Designing a minibinder against an HNH nuclease

A protein surface that mixes oily side chains, charged groups and exposed loops poses an awkward chemical problem. A binder has to push water aside, yet every polar group it covers needs a partner to replace that water. Here the surface belonged to an HNH nuclease from Methylobacterium, possibly a single domain of it, and the binder was a helical protein of 84 residues. All the structures and binding changes you will meet were computed, and none was measured.

The target sequence: MAAARTPRAKRPDEMTRFRAWLTANGAEVLAPTNPYEVVRFRGSQGVSIIYRSDTKPISRMTGQAAEALATFRRGEAMRFVPATGKTAPAKIEPIVRALLERDGPTCFYCDAPFSETLPPTREHLLSRTHSGPDHIANQALACQPCNLKAGHLSLVEKIRLRDRLRAERSAS

The starting binder: MQEYKDKIFEIVEAGVEGNKEKAVELLDDFFKFIGKNKDKNGDLYNLDKTEKQYRKALKKFEKLLDKKKPTAENVFLAILEFLR

Structure prediction before any mutation:
């Protein structure tokens, strides 16, 4: 790098400005955990990371990082959920609350009640691999064991799984 | 209650069995059912259809069921389109 003979106005590099923008919009910028992390931050969806490689200044982006960087580059604001999500338990998402109100506090498949040891998870009835939309009518709440059993089963197979598991529960 | 999903699956079952009249009747009944809980459902479903919009949406749903042996996925997607 050639030394400049004429002073120029100093400008922070893009990633320095991006970290400032993240903080200004409610994210928590975190210390990197290894040399390949360009930016690490806690936002609305937990921890997001921009990685570099030996040859690329940006090689991979996780979580909200791609959306956040694109929004920053457009000169727009983006609101992150405040610092209360950094170390505290996650608050109930509005869609999970709506599903609890619609369906009640039991698993869609097995009808077991949700609890601290059996929390609700979001379930897409027609999975994204089958072009399932994010509409709430395509969503239900399931316990994790049932969510794992359902996997990416077809809609018909999921209905049959539910019928079987509920019949087994009634027989108890 | 998971009554909403039970009703949707009844519509899907009727459609897959080729019972178009029952599937349309069940969809109409389901729309009326969710309408009585408007404060919980109004933000989640389009409950403000005019009578003309409603009849057009029902006709579109019925047309999708005219196919020989629709799949459960096709009937389910048609229900979601009706609710949009």
């Amino acid at each position: 790098m050639a030394a400049a003979r004429t002073p120029r106005a100093k400008r922070p590099d893009e990633m320095t400005r991006f970290r400032a923008w993240l903080t200004a919009n409610g994210a928590e910028v975190l210390a990197p955990t290894n040399p390949y992390e360009v930016v690490r931050f806690r936002g609305s969806q937990g921890v997001s990371i921009i990685y570099r490689s030996d040859t690329k200044p940006i090689s991979r982006m996780t979580g909200q990082a791609a959306e956040a960087l694109a929004t920053f580059r457009r000169g727009e604001a983006m609101r992150f959920v405040p610092a209360t999500g950094k170390t505290a338990p996650a608050k109930i998402e509005p869609i999970v609350r709506a599903l609890l109100e619609r369906d009640g506090p039991t698993c869609f498949y097995c009808d077991a009640p949700f609890s601290e040891t059996l929390p609700p998870t979001r379930e897409h009835l027609l999975s994204r691999t089958h072009s399932g939309p994010d509409h709430i009518a395509n969503q239900a709440l399931a316990c994790q064991p049932c969510n794992l059993k359902a996997g990416h089963l077809s809609l018909v197979e999921k209905i049959r799984l539910r019928d079987r598991l509920r019949a087994e529960r009634s027989a108890s | 209650m998971q009554e909403y999903k039970d009703k949707i699956f009844e519509i899907v079952e009727a459609g897959v069995e080729g019972n178009k009249e029952k599937a349309v009747e069940l969809l109409d009944d389901f729309f009326k059912f969710i309408g009585k809980n408007k404060d919980k459902n109004g933000d989640l479903y389009n409950l403000d259809k005019t009578e003309k919009q409603y009849r057009k949406a029902l006709k579109k749903f019925e047309k999708l069921l005219d196919k020989k042996k629709p799949t459960a996925e096709n009937v389910f997607l048609a229900i979601l389109e009706f609710l949009r």

The starting binder could not be placed on the target with confidence. Each mutant was compared with the parent sequence, meaning the best design up to that point.

We began with D6A, in the binder's first helix, and it ranked worse. It removed a negative charge, but with neither version reliably docked, no contact could explain the loss.

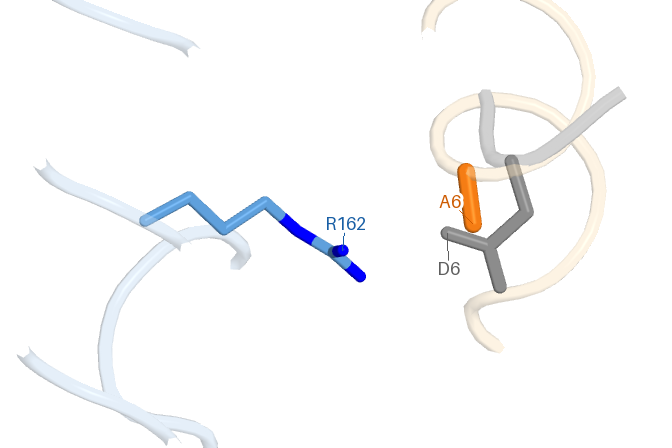
D6A near target R162, with the old side chain in gray, the new one in orange and target residues in blue. These views use one predicted model apiece and draw its polar contacts as dashes; only those that persist from model to model count as bonds in the text.

The next mutant paired L44E, in a loop, with L80Q, in the fourth helix, and also ranked worse. Both mutations made a leucine polar, perhaps giving up useful oily surface, though the binding arrangement remained uncertain.

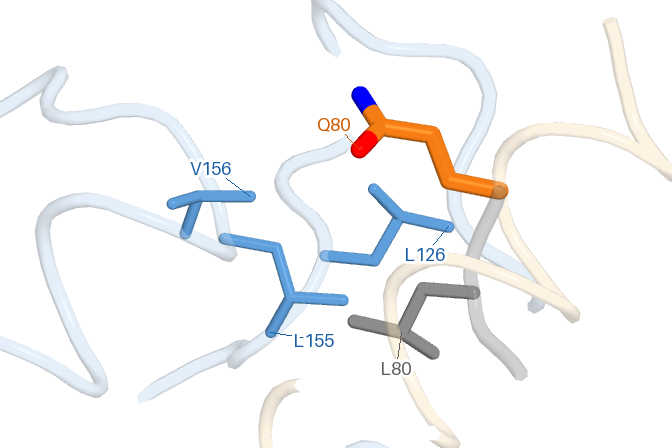
L80Q with target L126, L155 and V156, the old binder overlaid on the new pose.

L80I ranked better. The model now settled into a credible pose, with I80 against the target's loop residues P133, H135 and N138. Isoleucine is as oily as leucine but branches closer to the backbone, a shape that may have suited this loop. This became the parent sequence.

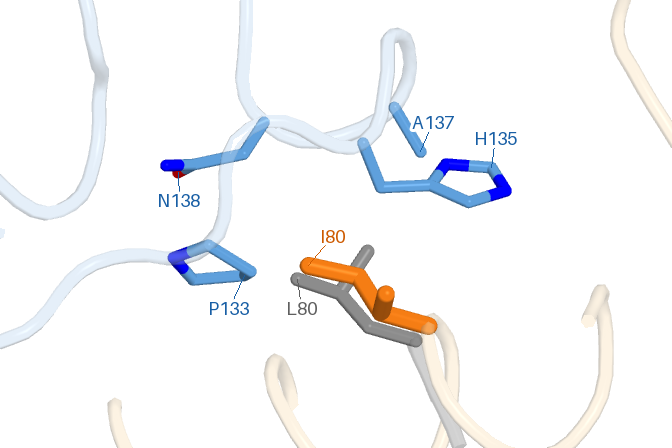
L80I beside target P133, H135, A137 and N138.

Together, K40R and E73A ranked worse, and the pose became unreliable again. The binder's K40, in a loop, had only grazed target E101, while E73, in the fourth helix, had rested on target L126 and L155. Alanine may have been too short to cover those leucines, but the mutations were not tested separately.

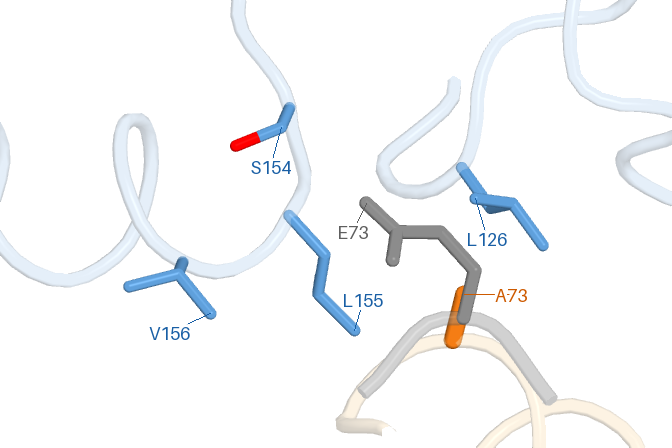
E73A near target L126, S154, L155 and V156.

L44F left the ranking about the same. The leucine had touched target R102 and I136; the phenylalanine touched I95, A98 and I136, and its backbone hydrogen-bonded to H135. Different contacts brought no clear gain, so leucine stayed.

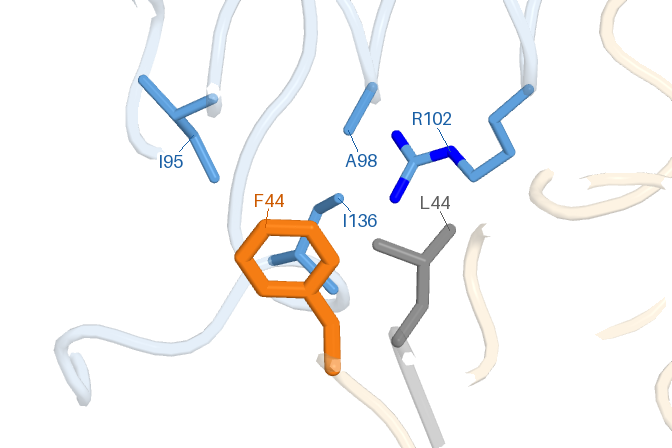
L44F among target I95, A98, R102 and I136.

The mutant carrying E73L and L83P ranked far worse, with no dependable pose. Binder E73 had lain against the target leucines, whereas L83 had only brushed target A137. Proline lacks the backbone NH that a helix needs and could have disturbed the end of the fourth helix, although the change at 73 may have mattered too.

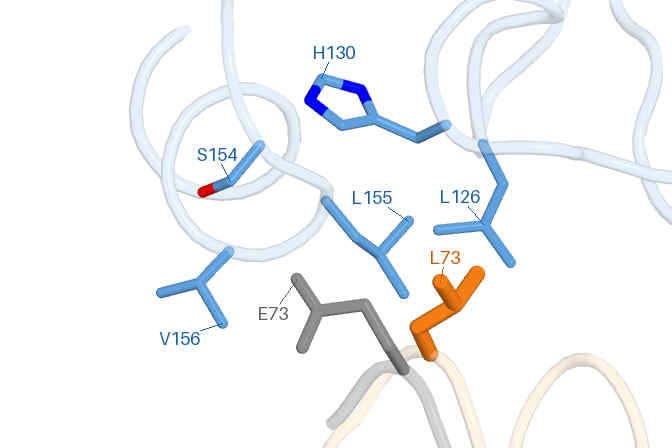
E73L overlaid on the earlier pose, with target L126, H130, S154, L155 and V156.

M1G, at the binder's amino terminus, ranked better and was kept. Both methionine and glycine made only glancing contact with target R102, D103 and G104, so the contacts did not explain the improvement.

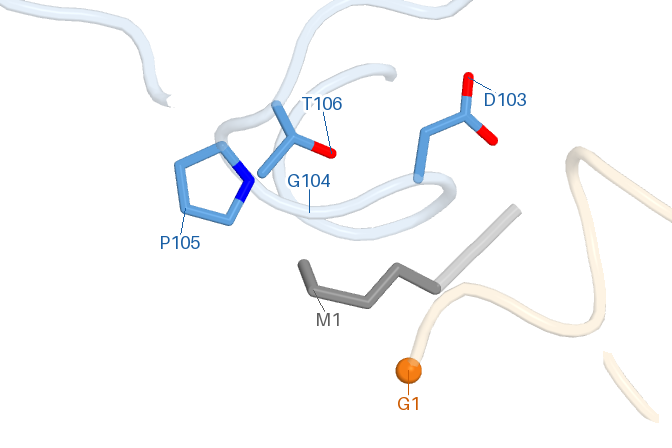
M1G near target D103, G104, P105 and T106.

Combining G1M with its neighbor Q2N ranked worse. Binder Q2 had hydrogen-bonded to target T106, while the shorter asparagine simply leaned on D103. The pose shifted, breaking the salt bridge from binder D6 to target R166 and the hydrogen bond from binder Y45 to target R102. Since restoring methionine undid the previous gain, we could not single out the asparagine.

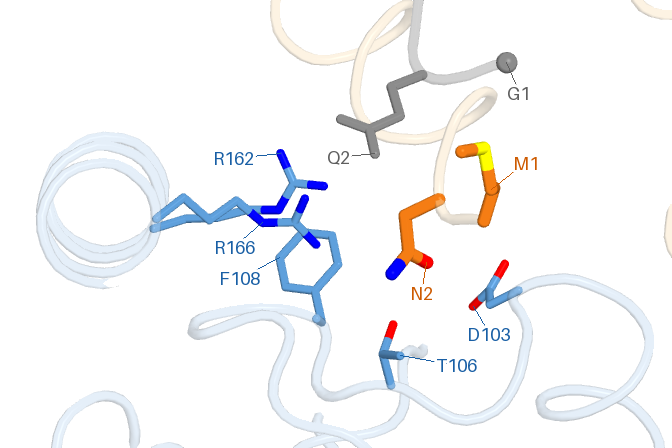
Q2N and G1M with target D103, T106, F108, R162 and R166, the old binder overlaid on the new pose.

F9V with A57M ranked far worse, and the model lost its firm placement. From the first helix, binder F9 had spread across target F108, L155, K158, I159 and R162, whereas A57, in the third helix, had no lasting contact. Valine probably could not fill the ring's place on that largely oily patch, though methionine might also have strained the binder's fold.

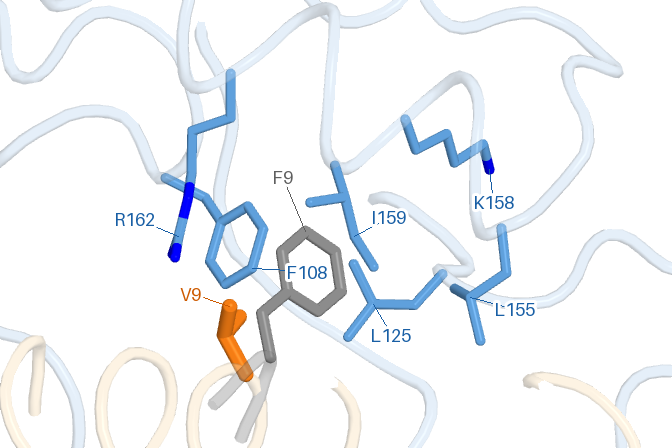
F9V overlaid on the earlier pose, with target F108, L125, L155, K158, I159 and R162.

Next came Y4F and K40F, which ranked better. In the first helix, F4 kept the tyrosine's contact with target R102 and added A137. F40 gave up the lysine's salt bridge to target E101 and also settled against R102. Aromatic rings can lie along an arginine's chain and flat charged tip, which may explain the pair's benefit. The backbone of binder L44 gained a hydrogen bond to target H135, while binder D6 parted from target R166 and binder F9 from target R162. Both mutations were carried forward.

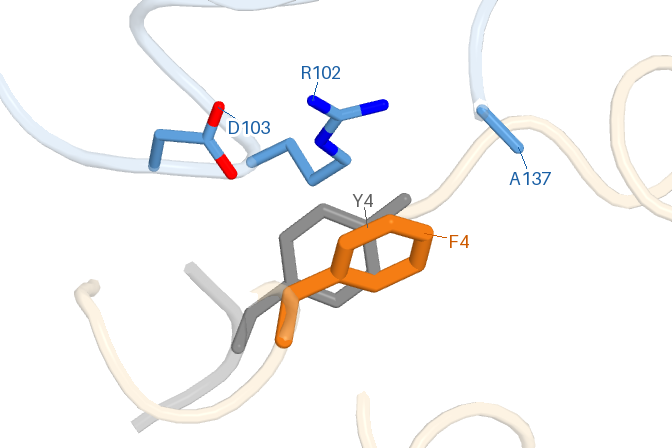
Y4F beside target R102, D103 and A137.

In this new background, L44F ranked about level with the parent sequence. The ring added target A98 while preserving the I136 contact and the backbone bond to H135. Apparently either oily side chain served, and leucine remained.

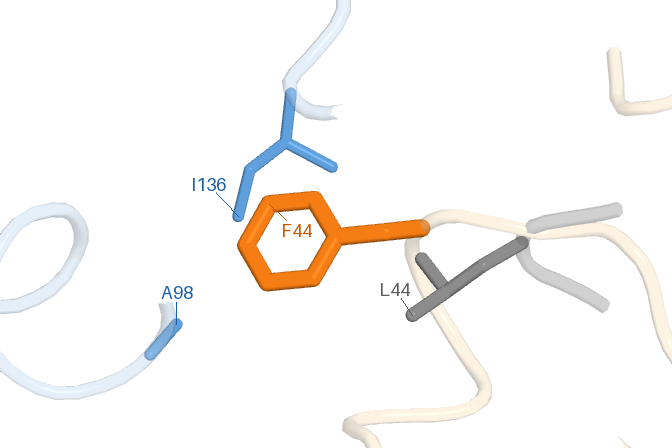
L44F beside target A98 and I136.

Y45F plus R84M ranked far worse. Without its hydroxyl, the binder's loop residue 45 lost its hydrogen bond to target R102, and it traded I136 for A137 while staying on H135. At the carboxyl terminus, methionine lay against target H135, which arginine had scarcely reached. The missing hydrogen bond was a plausible cost, but so was the missing arginine.

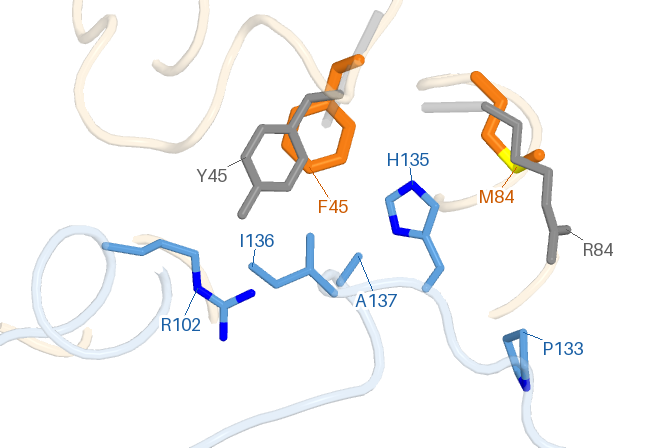
Y45F and R84M with target R102, P133, H135, I136 and A137.

With F9L and I80M, the design ranked far worse. Binder F9 had covered target F108, L125 and I159; leucine reached only I159. M80 held on to target P133 and N138 but exchanged H135 for A137, and binder L44 lost its backbone bond to H135. Both mutations preserved oiliness, so shape was the likely problem, at one position or both.

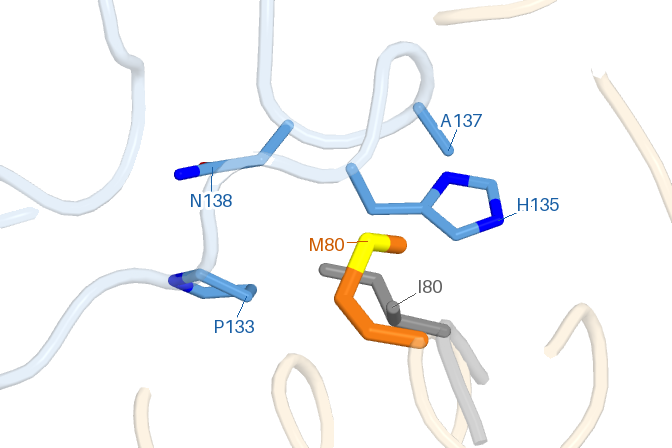
I80M beside target P133, H135, A137 and N138.

R84L, on its own, ranked worse. Leucine made fuller contact with target H135 than arginine had, yet the L44 backbone bond to that histidine disappeared. An oily terminus may have disturbed the fit around this loop, which could also have contributed when methionine sat there.

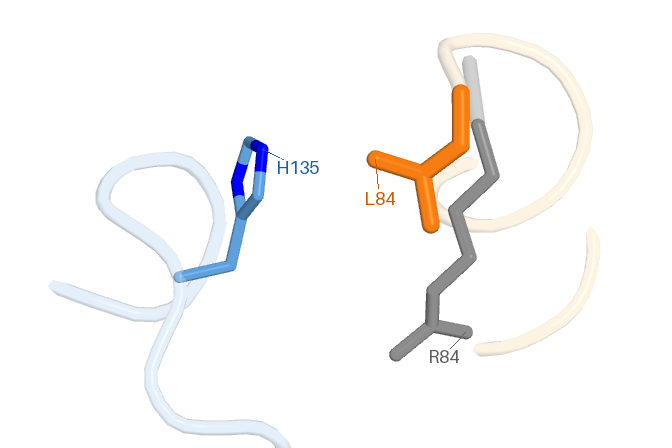
R84L near target H135, the old binder overlaid on the new pose.

The pair K5L and F76H ranked better. In the first helix, K5 had touched target D103, F108 and A140, with its positive charge close to R162. Leucine removed that likely repulsion and nestled against R102, F108 and L125. In the fourth helix, histidine gave up the phenylalanine's contacts with target L125 and L126, kept N138 and L155, and formed a hydrogen bond to N138. Binder Q2 also gained contacts with target D103, F108 and the C107 backbone, while binder E73 left L155. Each mutation seemed to match its surroundings, though their shares were unknown, and both entered the parent sequence.

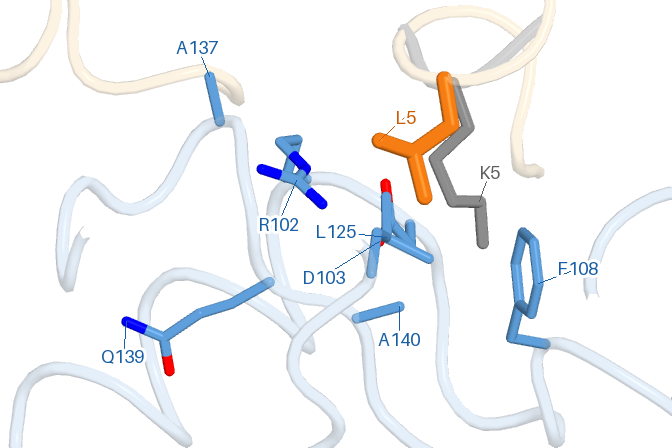
K5L with target R102, D103, F108, L125, A137, Q139 and A140, the old binder overlaid on the new pose.

Q2S made little difference to the ranking. Glutamine had touched target D103 and F108 and hydrogen-bonded to R166 and the C107 backbone. Serine touched only D103, and hydrogen-bonded to it. That bond may have compensated, or this flexible end may have contributed little. Glutamine was retained.

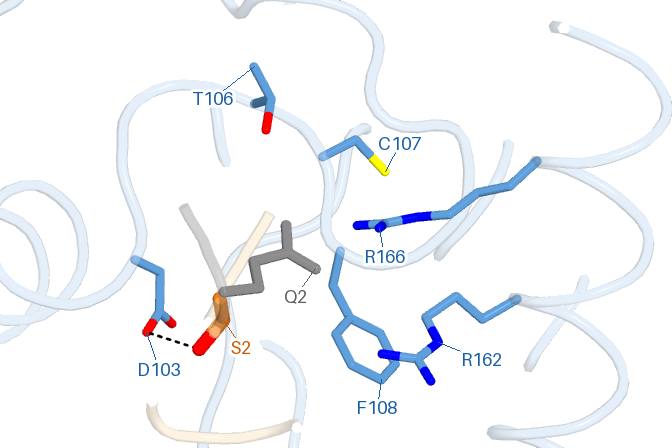
Q2S among target D103, T106, C107, F108, R162 and R166.

The best design therefore carried M1G, Y4F, K5L, K40F, F76H and L80I. It ranked far better than the start, with a confidently predicted interface.

Its sequence: GQEFLDKIFEIVEAGVEGNKEKAVELLDDFFKFIGKNKDFNGDLYNLDKTEKQYRKALKKFEKLLDKKKPTAENVHLAIIEFLR

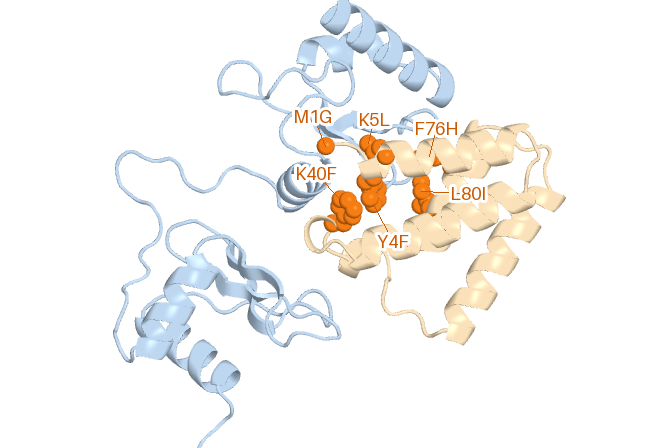
The final complex, with the target in pale blue, the binder in pale orange and side chains that differ from the start as orange spheres.

So what did this target want? The predictions favored oily cover for its F108, L125 and I159, supplied by binder L5 and the large ring of F9, and aromatic rings at binder positions 4 and 40 against its R102. Along the target loop from P133 to N138, they favored isoleucine at binder position 80, leucine or phenylalanine at 44 with its backbone bonded to H135, tyrosine at 45, and a hydrogen-bonding histidine at 76. Binder E73 and L77 covered target L126, and D6 ended up in a salt bridge with target R162. Glycine was preferred to methionine at position 1, and position 2 accepted glutamine or serine.

The predictions argued against a positive charge near target R162, a smaller side chain at binder position 9, proline in the fourth helix, and oily replacements for R84. Of these warnings, only the last had support from a single mutation; the others were inferred from pairs.